# Antibody side chains at a strand-and-loop site on a DUF5626 protein

A tyrosine on a short loop is the landmark of this site on a DUF5626 family protein from Lactiplantibacillus. Serine-rich strands lie to one side, and loops bearing further aromatic residues to the other. The binder is an antibody Fv with heavy (HC) and light (LC) chains, each numbered sequentially. Residues without a chain label belong to the target. All structures and changes in binding are computed rather than measured.

Target: MCSFTCKARATTHTYSVSEANYSWSASYKVKVVKNKIVKISNVKLHSFTGKIIGYSTAHNAKKATLTIVKSYKIVRTRIRLIATFSHGSLHVKAS

Starting Fv: VH: QVQLQQSGPELVKPGASVKISCKASGYTLTINLISWVKQRPGEGPEWIGRIVLETGETSSTGKFKDKATLTADKSSNTAYIHLSSLTSEDSAVYFCARTDKNGNFAYWGQGTTLTVSS VL: DIQMTQSPASLSASVGEAVTITCRLSENMYEYVAWYQQKQGKSPQLLVYRASRLAEGVPSRFSGSGSGTQFSLKINSLQPEDFGTYYCQHTFVEPLTFGGGTKLEIK

The predicted pose of the binder on its target:
């Protein structure tokens, strides 16, 4: 039987999600405990063109989403930076 | 292909002002983000700031806030840097560079040599 | 502002050798570092972006690596046309600062 030395087993991972292009950059951290997303933190945003006017985060056990609203001239756009957790790894895309 | 053509070399006296131009031309991208970079002999490039040609929106370093003013003429796709109260410290080559879709300086002007001499 | 420290400041190498130039950043910039080559009297030319991606037309003897705060540019099988000065730059957030440079001289 495992004693108190076995109870210090780490099952927590923190992942960094980042994306950048000519117009914007963004990053956030995703905390995963026992293969489930439990927290989004440390959101950083930068706009190279236009202005960021708002953002929000949402997650479930498998998916983290950062939604950014940008204004450029009179046009608003929504950008999503999505992290999907499956099979022990995090997959990132922006849309 | 994108080309950036800068105005010719300048020889000026201390205390003067100068305006350097950078005309963007060529095919491909709708990205109109122009940066200005200072490079003194034997030194690395120093980013001054950038301008969005379509809107005139700027961002620059605090070091250059009172030295350099970035403007644009969107009808001619030309960016300008205005350097004021010139001293010998302002003697350098000034480059313009255009940001590519990935956020990098893939396109550079040929450089404009500024010499401030009494 | 993010500090960028290139090393070495200068080096000499023979044609056919491999060289490695490093860039250390004061803050995590993920993979958003670019490398430029500058010949004397000319504009910088983009070699590598996003740490490891070769710009169009750049020979495969050039390679970039690193993430976070430590980045490297390697030149395999050095050619006579490779002499010049090399600069790193971070591109994730403004100000878009450059490293101090590495002057490469060919013996």
């Amino acid at each position: 039987m495992c004693s108190f030395t076995c109870k210090a087993r780490a099952t927590t991972h923190t992942y960094s999600v980042s994306e950048a292009n000519y117009s914007w950059s963004a990053s956030y951290k995703v905390k995963v405990v026992k293969n489930k997303i439990v927290k989004i933190s440390n959101v950083k945003l930068h706009s190279f063109t236009g202005k960021i006017i708002g953002y929000s985060t949402a997650h479930n056990a498998k998916k983290a989403t950062l939604t950014i609203v940008k204004s450029y001239k009179i046009v608003r756009t929504r950008i999503r930076l999505i992290a999907t957790f499956s099979h022990g790894s995090l997959h990132v895309k922006a849309s | 292909q994108v080309q950036l053509q800068q105005s010719g070399p300048e020889l000026v006296k201390p205390g003067a002002s100068v305006k350097i131009s950078c005309k963007a031309s060529g095919y491909t991208l709708t990205i109109n983000l122009i940066s200005w970079v200072k490079q003194r002999p034997g030194e690395g490039p120093e980013w001054i700031g950038r301008i969005v040609l379509e809107t005139g929106e700027t961002s620059s370093t605090g070091k250059f806030k009172d030295k350099a003013t970035l403007t644009a003429d969107k009808s001619s796709n030309t960016a300008y840097i205005h350097l004021s109260s010139l001293t010998s410290e302002d003697s350098a080559v000034y480059f313009c560079a255009r940001t590519d879709k990935n956020g990098n300086f893939a396109y550079w002007g040929q450089g404009t040599t500024l010499t401030v001499s009494s | 502002d993010i500090q960028m420290t290139q090393s070495p400041a200068s080096l000499s190498a023979s044609v056919g050798e491999a060289v490695t130039i490093t860039c250390r950043l004061s803050e995590n910039m993920y993979e958003y570092v670019a490398w430029y080559q500058q010949k004397q009297g000319k504009s910088p030319q983009l070699l590598v972006y996003r740490a490891s991606r070769l710009a169009e037309g750049v020979p495969s003897r050039f390679s970039g690596s690193g993430s976070g705060t430590q980045f490297s540019l390697k030149i395999n099988s050095l050619q006579p046309e490779d002499f010049g000065t090399y600069y790193c730059q971070h591109t994730f957030v403004e100000p878009l600062t450059f490293g101090g440079g590495t002057k490469l001289e060919i013996k």

Each variant is compared with the parent sequence, the best design so far.

## The strand face and Phe48

Variant 1 swaps HC Glu54 to Asp, HC Lys101 to Tyr, LC Tyr30 to Phe and LC Val93 to Arg, for a large predicted loss. No reliable pose emerges. In the parent, HC Lys101 forms a backbone hydrogen bond with Tyr22, LC Tyr30 bonds to Ser27, and LC Val93 rests against His46. Which disturbance matters is unresolved.

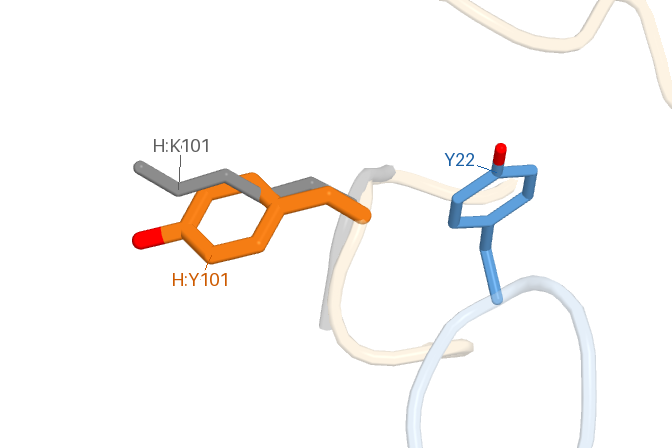
HC Lys101 to Tyr near Tyr22, overlaid on the parent pose, with the old side chain gray, the new one orange and target residues blue. The close-ups each come from a single predicted structure, whose polar contacts are dashed; only those that persist from model to model count as bonds in the text.

Variant 2, LC Tyr32 to Phe with LC Leu96 to Phe, is a better predicted binder and becomes the parent sequence. In the first light-chain loop, LC Phe32 still covers Ser18, Glu19 and Ala20, though without the hydrogen bond to the Ala20 backbone. In the third, LC Phe96 reaches Phe48, where leucine made no steady contact. This aromatic pairing plausibly outweighs the lost bond.

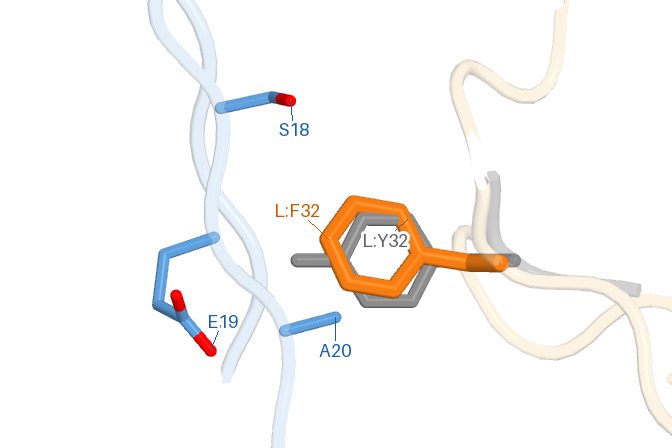
LC Tyr32 to Phe beside Ser18, Glu19 and Ala20.

Variant 3 swaps LC Phe32 to Gln, LC Arg50 to Asn and LC Phe92 to Asn. It scores far below the parent, and its placement is uncertain. Amides replace both the rings covering Ser18 to Ala20 and Ser25, Ala26 and His46, and the charge paired with Glu19. Small strand residues probably offer a flat surface that broad rings cover better.

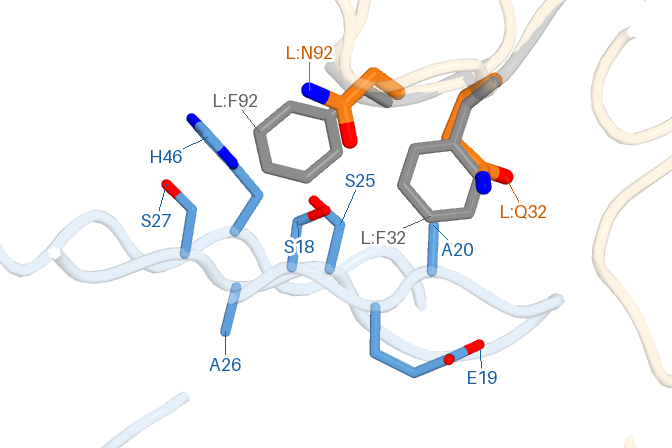
LC Phe92 to Asn and LC Phe32 to Gln, overlaid on the parent pose near Ser18, Ala20, Ser25 and His46.

With HC Val52 to Ile and LC Phe96 to Asp, variant 4 has a strongly negative predicted effect and no dependable pose. The heavy-chain swap modestly enlarges a side chain touching Thr49. The likelier liability is the aspartate, which would replace the aromatic partner of Phe48 with a charge that is costly to bury.

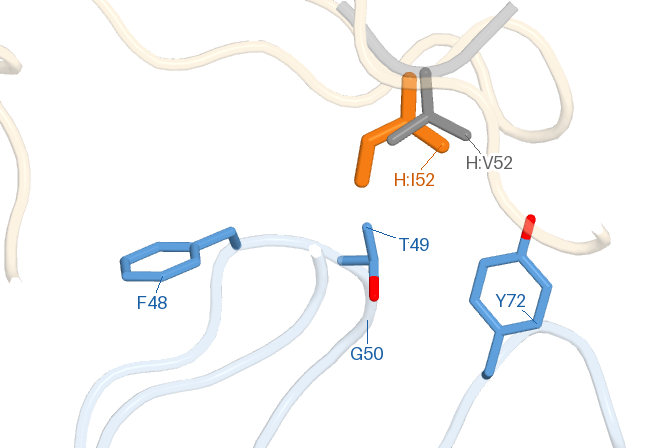
HC Val52 to Ile, overlaid on the parent pose near Thr49 and Tyr72.

Variant 5 combines HC Thr30 to Pro, HC Thr55 to Val, LC Tyr30 to Phe and LC Thr91 to Asn, and is expected to reduce affinity sharply. The model cannot place it confidently. The parent threonines meet Tyr22, Tyr72 and Lys73, and graze Ala20 and Phe48, while LC Tyr30 bonds to Ser27. Such scattered changes single out no cause.

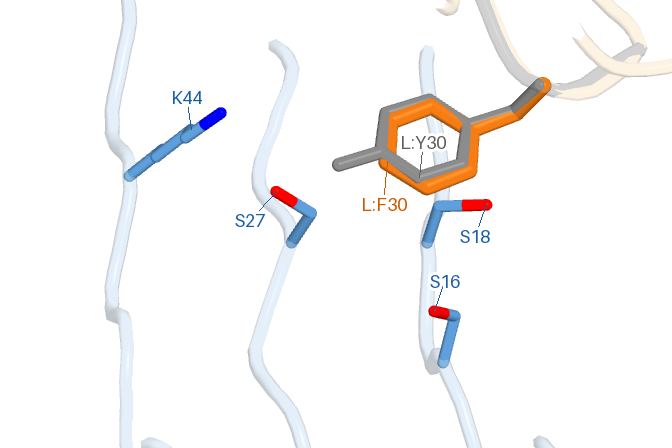
LC Tyr30 to Phe, overlaid on the parent pose near Ser18 and Ser27.

Variant 6, LC Tyr30 to His with LC Phe92 to Ala, is a much poorer predicted binder, with no settled pose. Histidine offers a smaller ring to Ser18 and Ser27, and alanine leaves little to cover Ser25, Ala26 and His46. Reduced coverage of the strands is a reasonable explanation.

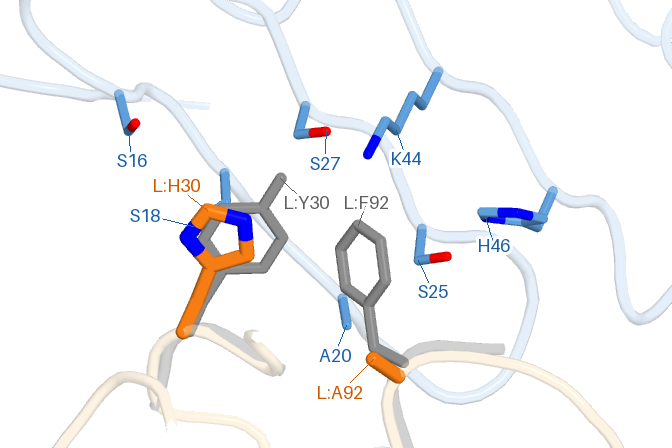
LC Phe92 to Ala and LC Tyr30 to His, overlaid on the parent pose near Ser18, Ser25, Ser27 and His46.

## The Tyr22 loop and its neighbors

Variant 7 swaps HC Ile31 to Pro, HC Thr99 to Trp and HC Gly103 to Pro. It gives a predicted gain, and all three carry forward. In the third heavy-chain loop, HC Trp99 spans Asn21, Tyr22 and Phe48, where threonine reached only Tyr22. HC Pro103 lies against Ala20 and Asn21, whereas glycine only brushed the surface. HC Pro31 keeps Tyr22 and Tyr72 but leaves Thr49. Added packing and stiffer loops may both contribute.

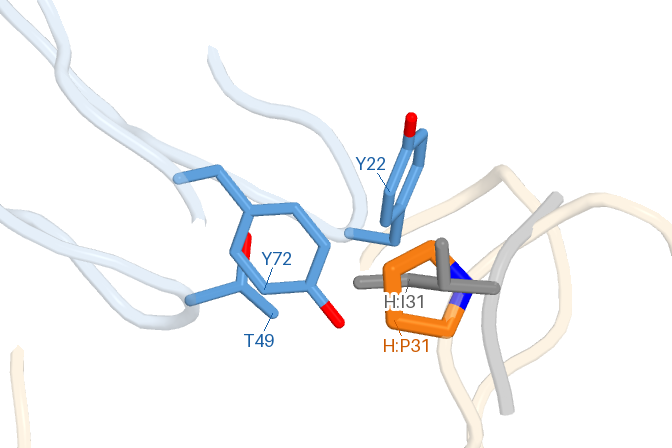
HC Ile31 to Pro beside Tyr22, Thr49 and Tyr72.

Variant 8, with HC Trp99 to Thr, LC Phe32 to Tyr and LC Val93 to Met, scores below the parent. LC Tyr32 regains its bond to Ala20 but leaves Ser18, and LC Met93 keeps the His46 contact. HC Thr99 only grazes Tyr22, while the HC Lys101 backbone bond and the LC Arg50 salt bridge disappear. The restored hydroxyl apparently cannot compensate.

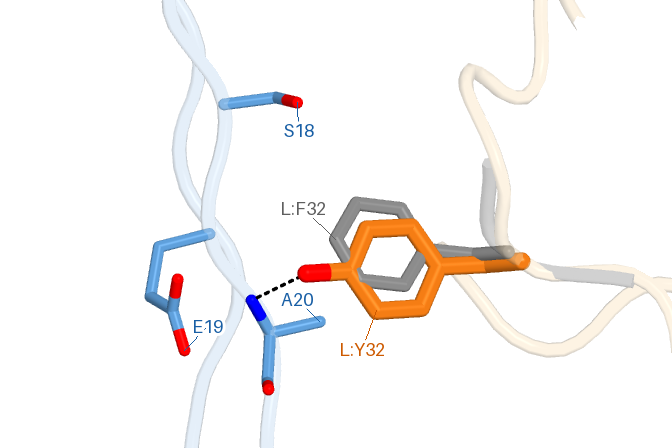
LC Phe32 to Tyr beside Ser18, Glu19 and Ala20.

Variant 9 makes the swaps HC Thr30 to Ile, HC Pro31 to Ala, LC Tyr30 to Arg and LC Phe92 to Tyr. The predicted loss is large and the pose unreliable. Both heavy-chain positions border Tyr22, and arginine replaces the ring over Ser16, Ser18 and Ser27, so both ends of the interface may be disturbed.

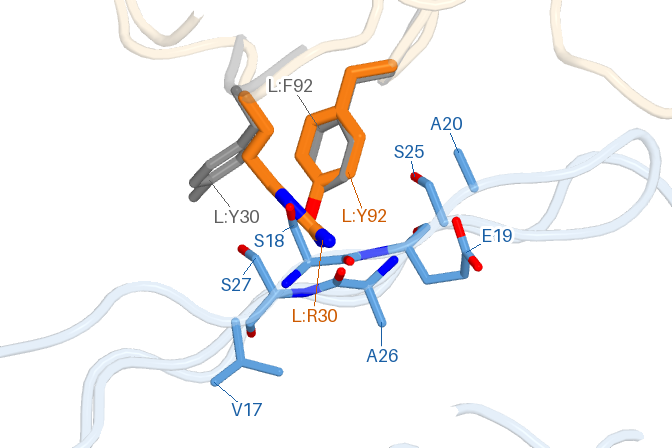
LC Phe92 to Tyr and LC Tyr30 to Arg, overlaid on the parent pose near Ser18, Ser25 and Ser27.

For variant 10, HC Val52 to Ser, HC Lys101 to Tyr, LC Tyr30 to Asp and LC Phe32 to Val, the predicted effect is strongly negative. No convincing complex is modelled. Besides altering residues that meet Thr49 and Tyr22, it removes both rings from Ser18 and adds an acid near Glu19, which probably weakens the light-chain footing.

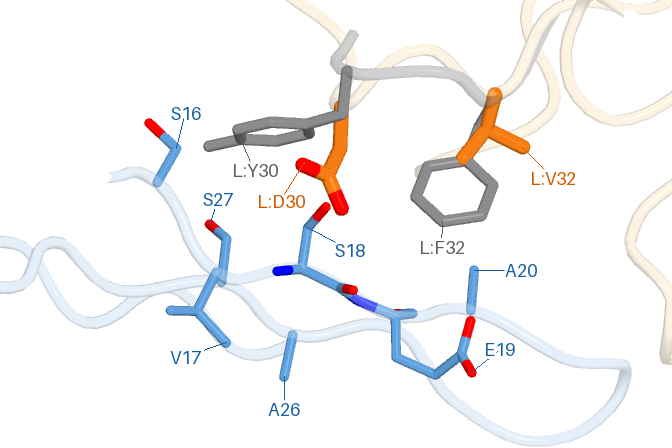
LC Tyr30 to Asp and LC Phe32 to Val, overlaid on the parent pose near Ser18, Glu19 and Ser27.

## The Tyr72 loop and the serine patch

Variant 11 swaps HC Leu33 to Ile, HC Val52 to Ile, HC Thr55 to Asp and HC Asn104 to Thr. It is expected to enhance affinity and becomes the parent sequence. In the second heavy-chain loop, HC Ile52 reaches Tyr72 as well as Thr49. HC Asp55 adds a hydrogen bond to Tyr72 and stays against Lys73, whose charge should suit it. HC Ile33 makes only glancing contact, and HC Thr104 nothing steady. HC Trp99 leaves Asn21 and bonds to the Tyr22 backbone, while HC Lys101 loses its bond there.

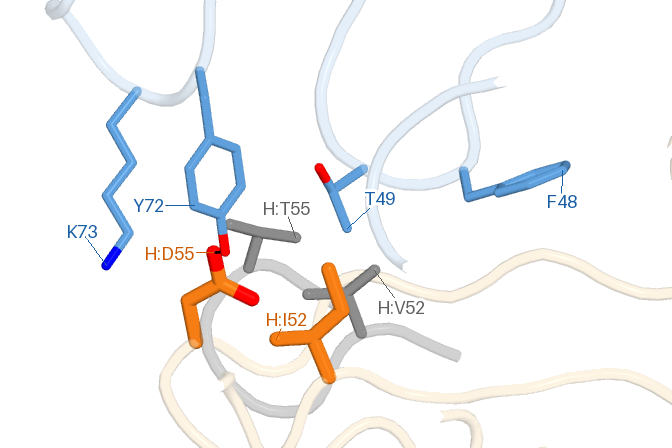
HC Thr55 to Asp and HC Val52 to Ile beside Thr49, Tyr72 and Lys73.

Variant 12, HC Asp55 to Val with LC Tyr30 to Phe, is a poorer predicted binder. Valine touches Tyr72 but loses the hydrogen bond and the Lys73 contact. Phenylalanine covers the same serines without bonding to Ser27, and the Tyr22 backbone bond reverts from HC Trp99 to HC Lys101. Either lost polar group could be responsible.

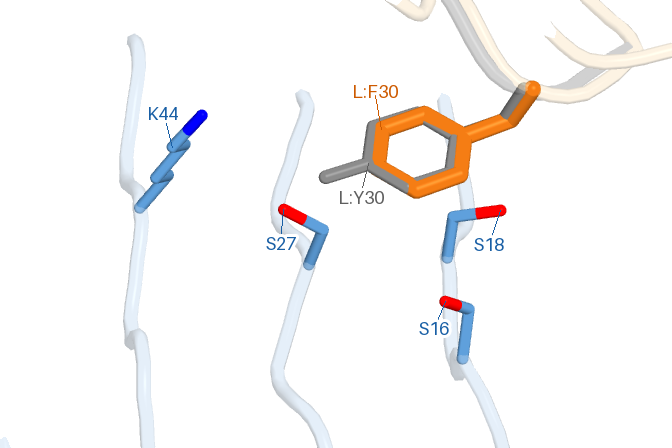
LC Tyr30 to Phe beside Ser16, Ser18 and Ser27.

Variant 13 swaps HC Glu57 to Tyr, HC Asp100 to Leu, LC Phe32 to Leu and LC Arg50 to His. It scores far below the parent and cannot be positioned with confidence. In the parent, HC Glu57 bonds to the Gly50 backbone, and LC Arg50 to Glu19 and the Ala20 backbone. Histidine, shorter and mostly neutral, is probably a weak substitute there.

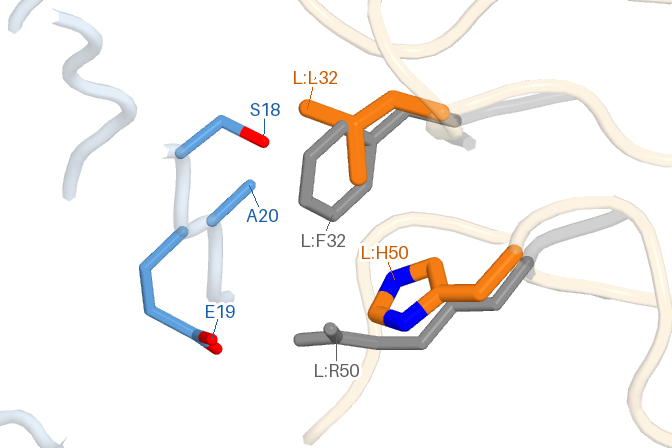
LC Phe32 to Leu and LC Arg50 to His, overlaid on the parent pose near Ser18, Glu19 and Ala20.

Variant 14, with HC Glu57 to Asn, LC Tyr30 to Ser and LC Phe92 to Asp, gives a large predicted loss. The Fv adopts a different pose: HC Asn57 meets Tyr72 instead of Gly50, LC Ser30 has no steady partner, and LC Asp92 pairs with Arg76. The new salt bridge seems a poor exchange for aromatic coverage of the strands.

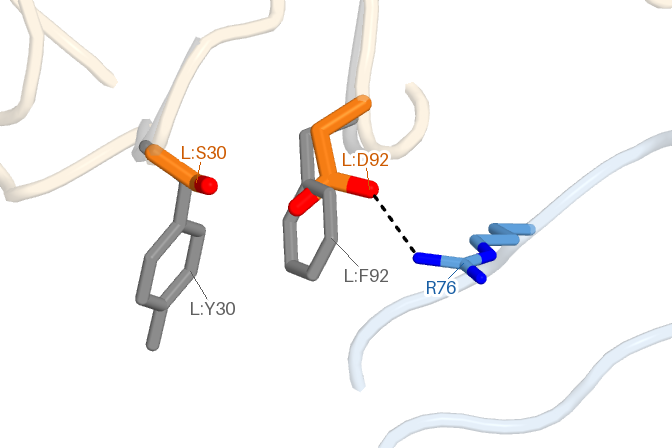
LC Phe92 to Asp and LC Tyr30 to Ser with Arg76, the parent overlaid on the variant's pose.

For variant 15, HC Ile33 to Leu with LC Tyr30 to Phe, the predicted effect is about neutral, and the parent is retained. HC Leu33 fits more closely against Phe48 and Thr49, while LC Phe30 keeps the serine contacts without the hydrogen bond. Unless these swaps offset each other, the hydroxyl matters little, which points to HC Asp55 to Val as the cost in variant 12.

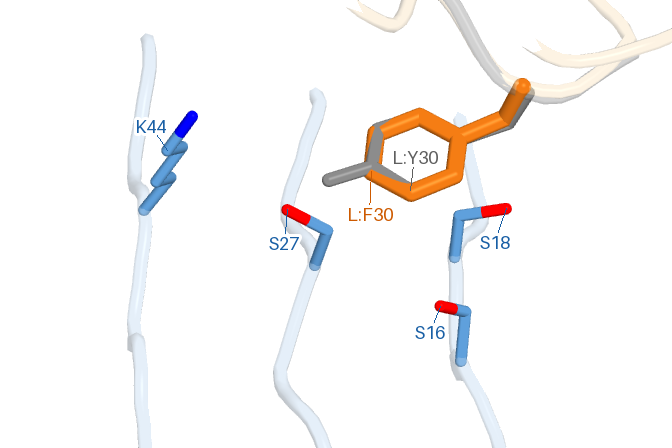
LC Tyr30 to Phe beside Ser16, Ser18, Ser27 and Lys44.

Variant 16, LC Tyr30 to Trp with LC Val93 to Ile, is expected to reduce affinity. The larger ring reaches Lys44 but gives up Ser16 and the Ser27 bond. LC Ile93 keeps His46, which LC Glu94 now also engages, but LC Phe32 leaves Ser18 and LC Phe92 leaves His46. Extra bulk may unseat the neighboring rings.

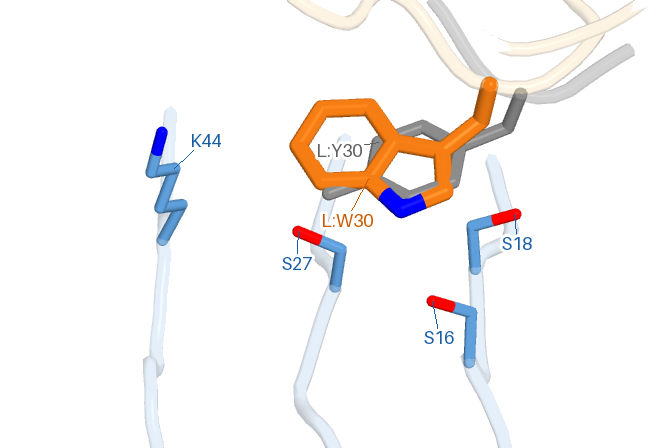
LC Tyr30 to Trp beside Ser16, Ser18, Ser27 and Lys44.

Variant 17 swaps HC Leu29 to Ser, HC Pro31 to Ile, HC Asp55 to Thr and HC Trp99 to Thr, and is a much poorer predicted binder. HC Ile31 and HC Thr99 still touch Tyr22, but the tryptophan's backbone bond and Phe48 contact are gone. HC Thr55 loses the Tyr72 bond and Lys73. HC position 29 has no steady target contact, so serine could act indirectly through loop shape.

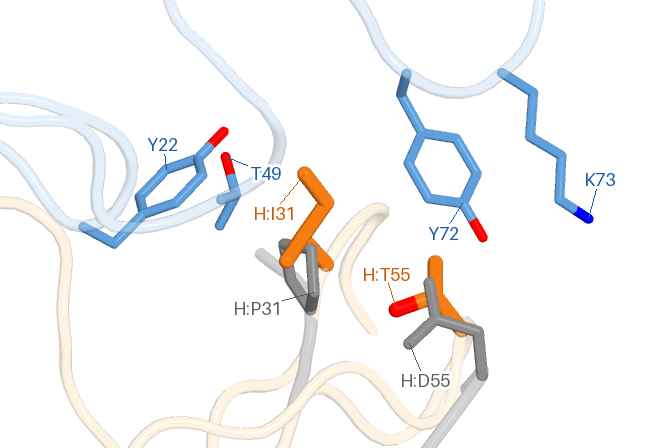
HC Asp55 to Thr and HC Pro31 to Ile beside Tyr22, Tyr72 and Lys73.

Variant 18, HC Ile33 to Met, HC Glu57 to Ser and LC Phe32 to Leu, scores below the parent. Methionine reaches Phe48, but serine loses the Gly50 bond and leucine retains only Ala20. HC Ile52 and HC Asp55 also slip from Tyr72 and Lys73, respectively. The smaller replacements seem unable to span the same surface.

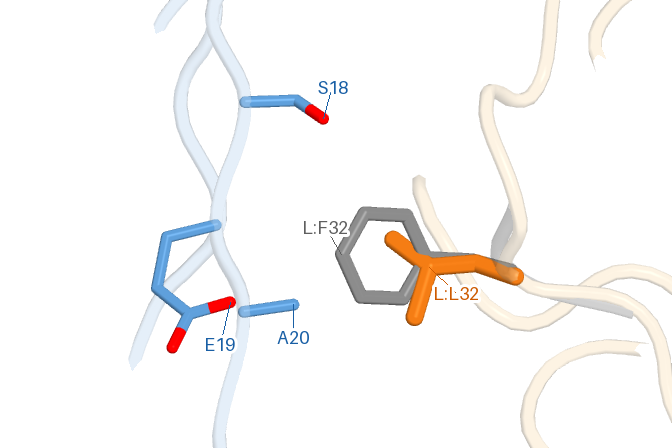
LC Phe32 to Leu beside Ser18, Glu19 and Ala20.

## The interface as a whole

The best design is variant 11, which also carries the swaps of variants 2 and 7. It scores far above the starting Fv and has a confidently predicted interface.

Final Fv: VH: QVQLQQSGPELVKPGASVKISCKASGYTLTPNIISWVKQRPGEGPEWIGRIILEDGETSSTGKFKDKATLTADKSSNTAYIHLSSLTSEDSAVYFCARWDKNPTFAYWGQGTTLTVSS VL: DIQMTQSPASLSASVGEAVTITCRLSENMYEFVAWYQQKQGKSPQLLVYRASRLAEGVPSRFSGSGSGTQFSLKINSLQPEDFGTYYCQHTFVEPFTFGGGTKLEIK

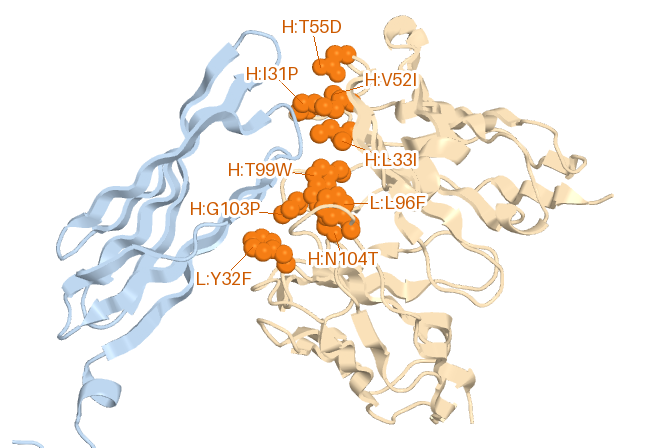
The final complex, with the target pale blue, the binder pale orange and side chains that differ from the start as orange spheres.

Because swaps come in groups, individual preferences are inferences. The predictions favor aromatic coverage of the strands, with Tyr or Phe at LC 30 and Phe at LC 32 and LC 92. They also favor HC Trp99 spanning Tyr22 and Phe48, LC Phe96 against Phe48, and compact prolines at HC 31 and HC 103 beside the Tyr22 loop.

Around this core, the favored design sets HC Ile52 against Thr49 and Tyr72, and HC Asp55 by Tyr72 and Lys73. It keeps LC Arg50 for Glu19, and HC Arg50 and HC Glu57 for the backbone of Phe48 and Gly50. The predictions argue against small or charged replacements for the light-chain rings, extra bulk at LC 30, an acid facing Phe48 at LC 96, and shrinking HC Trp99.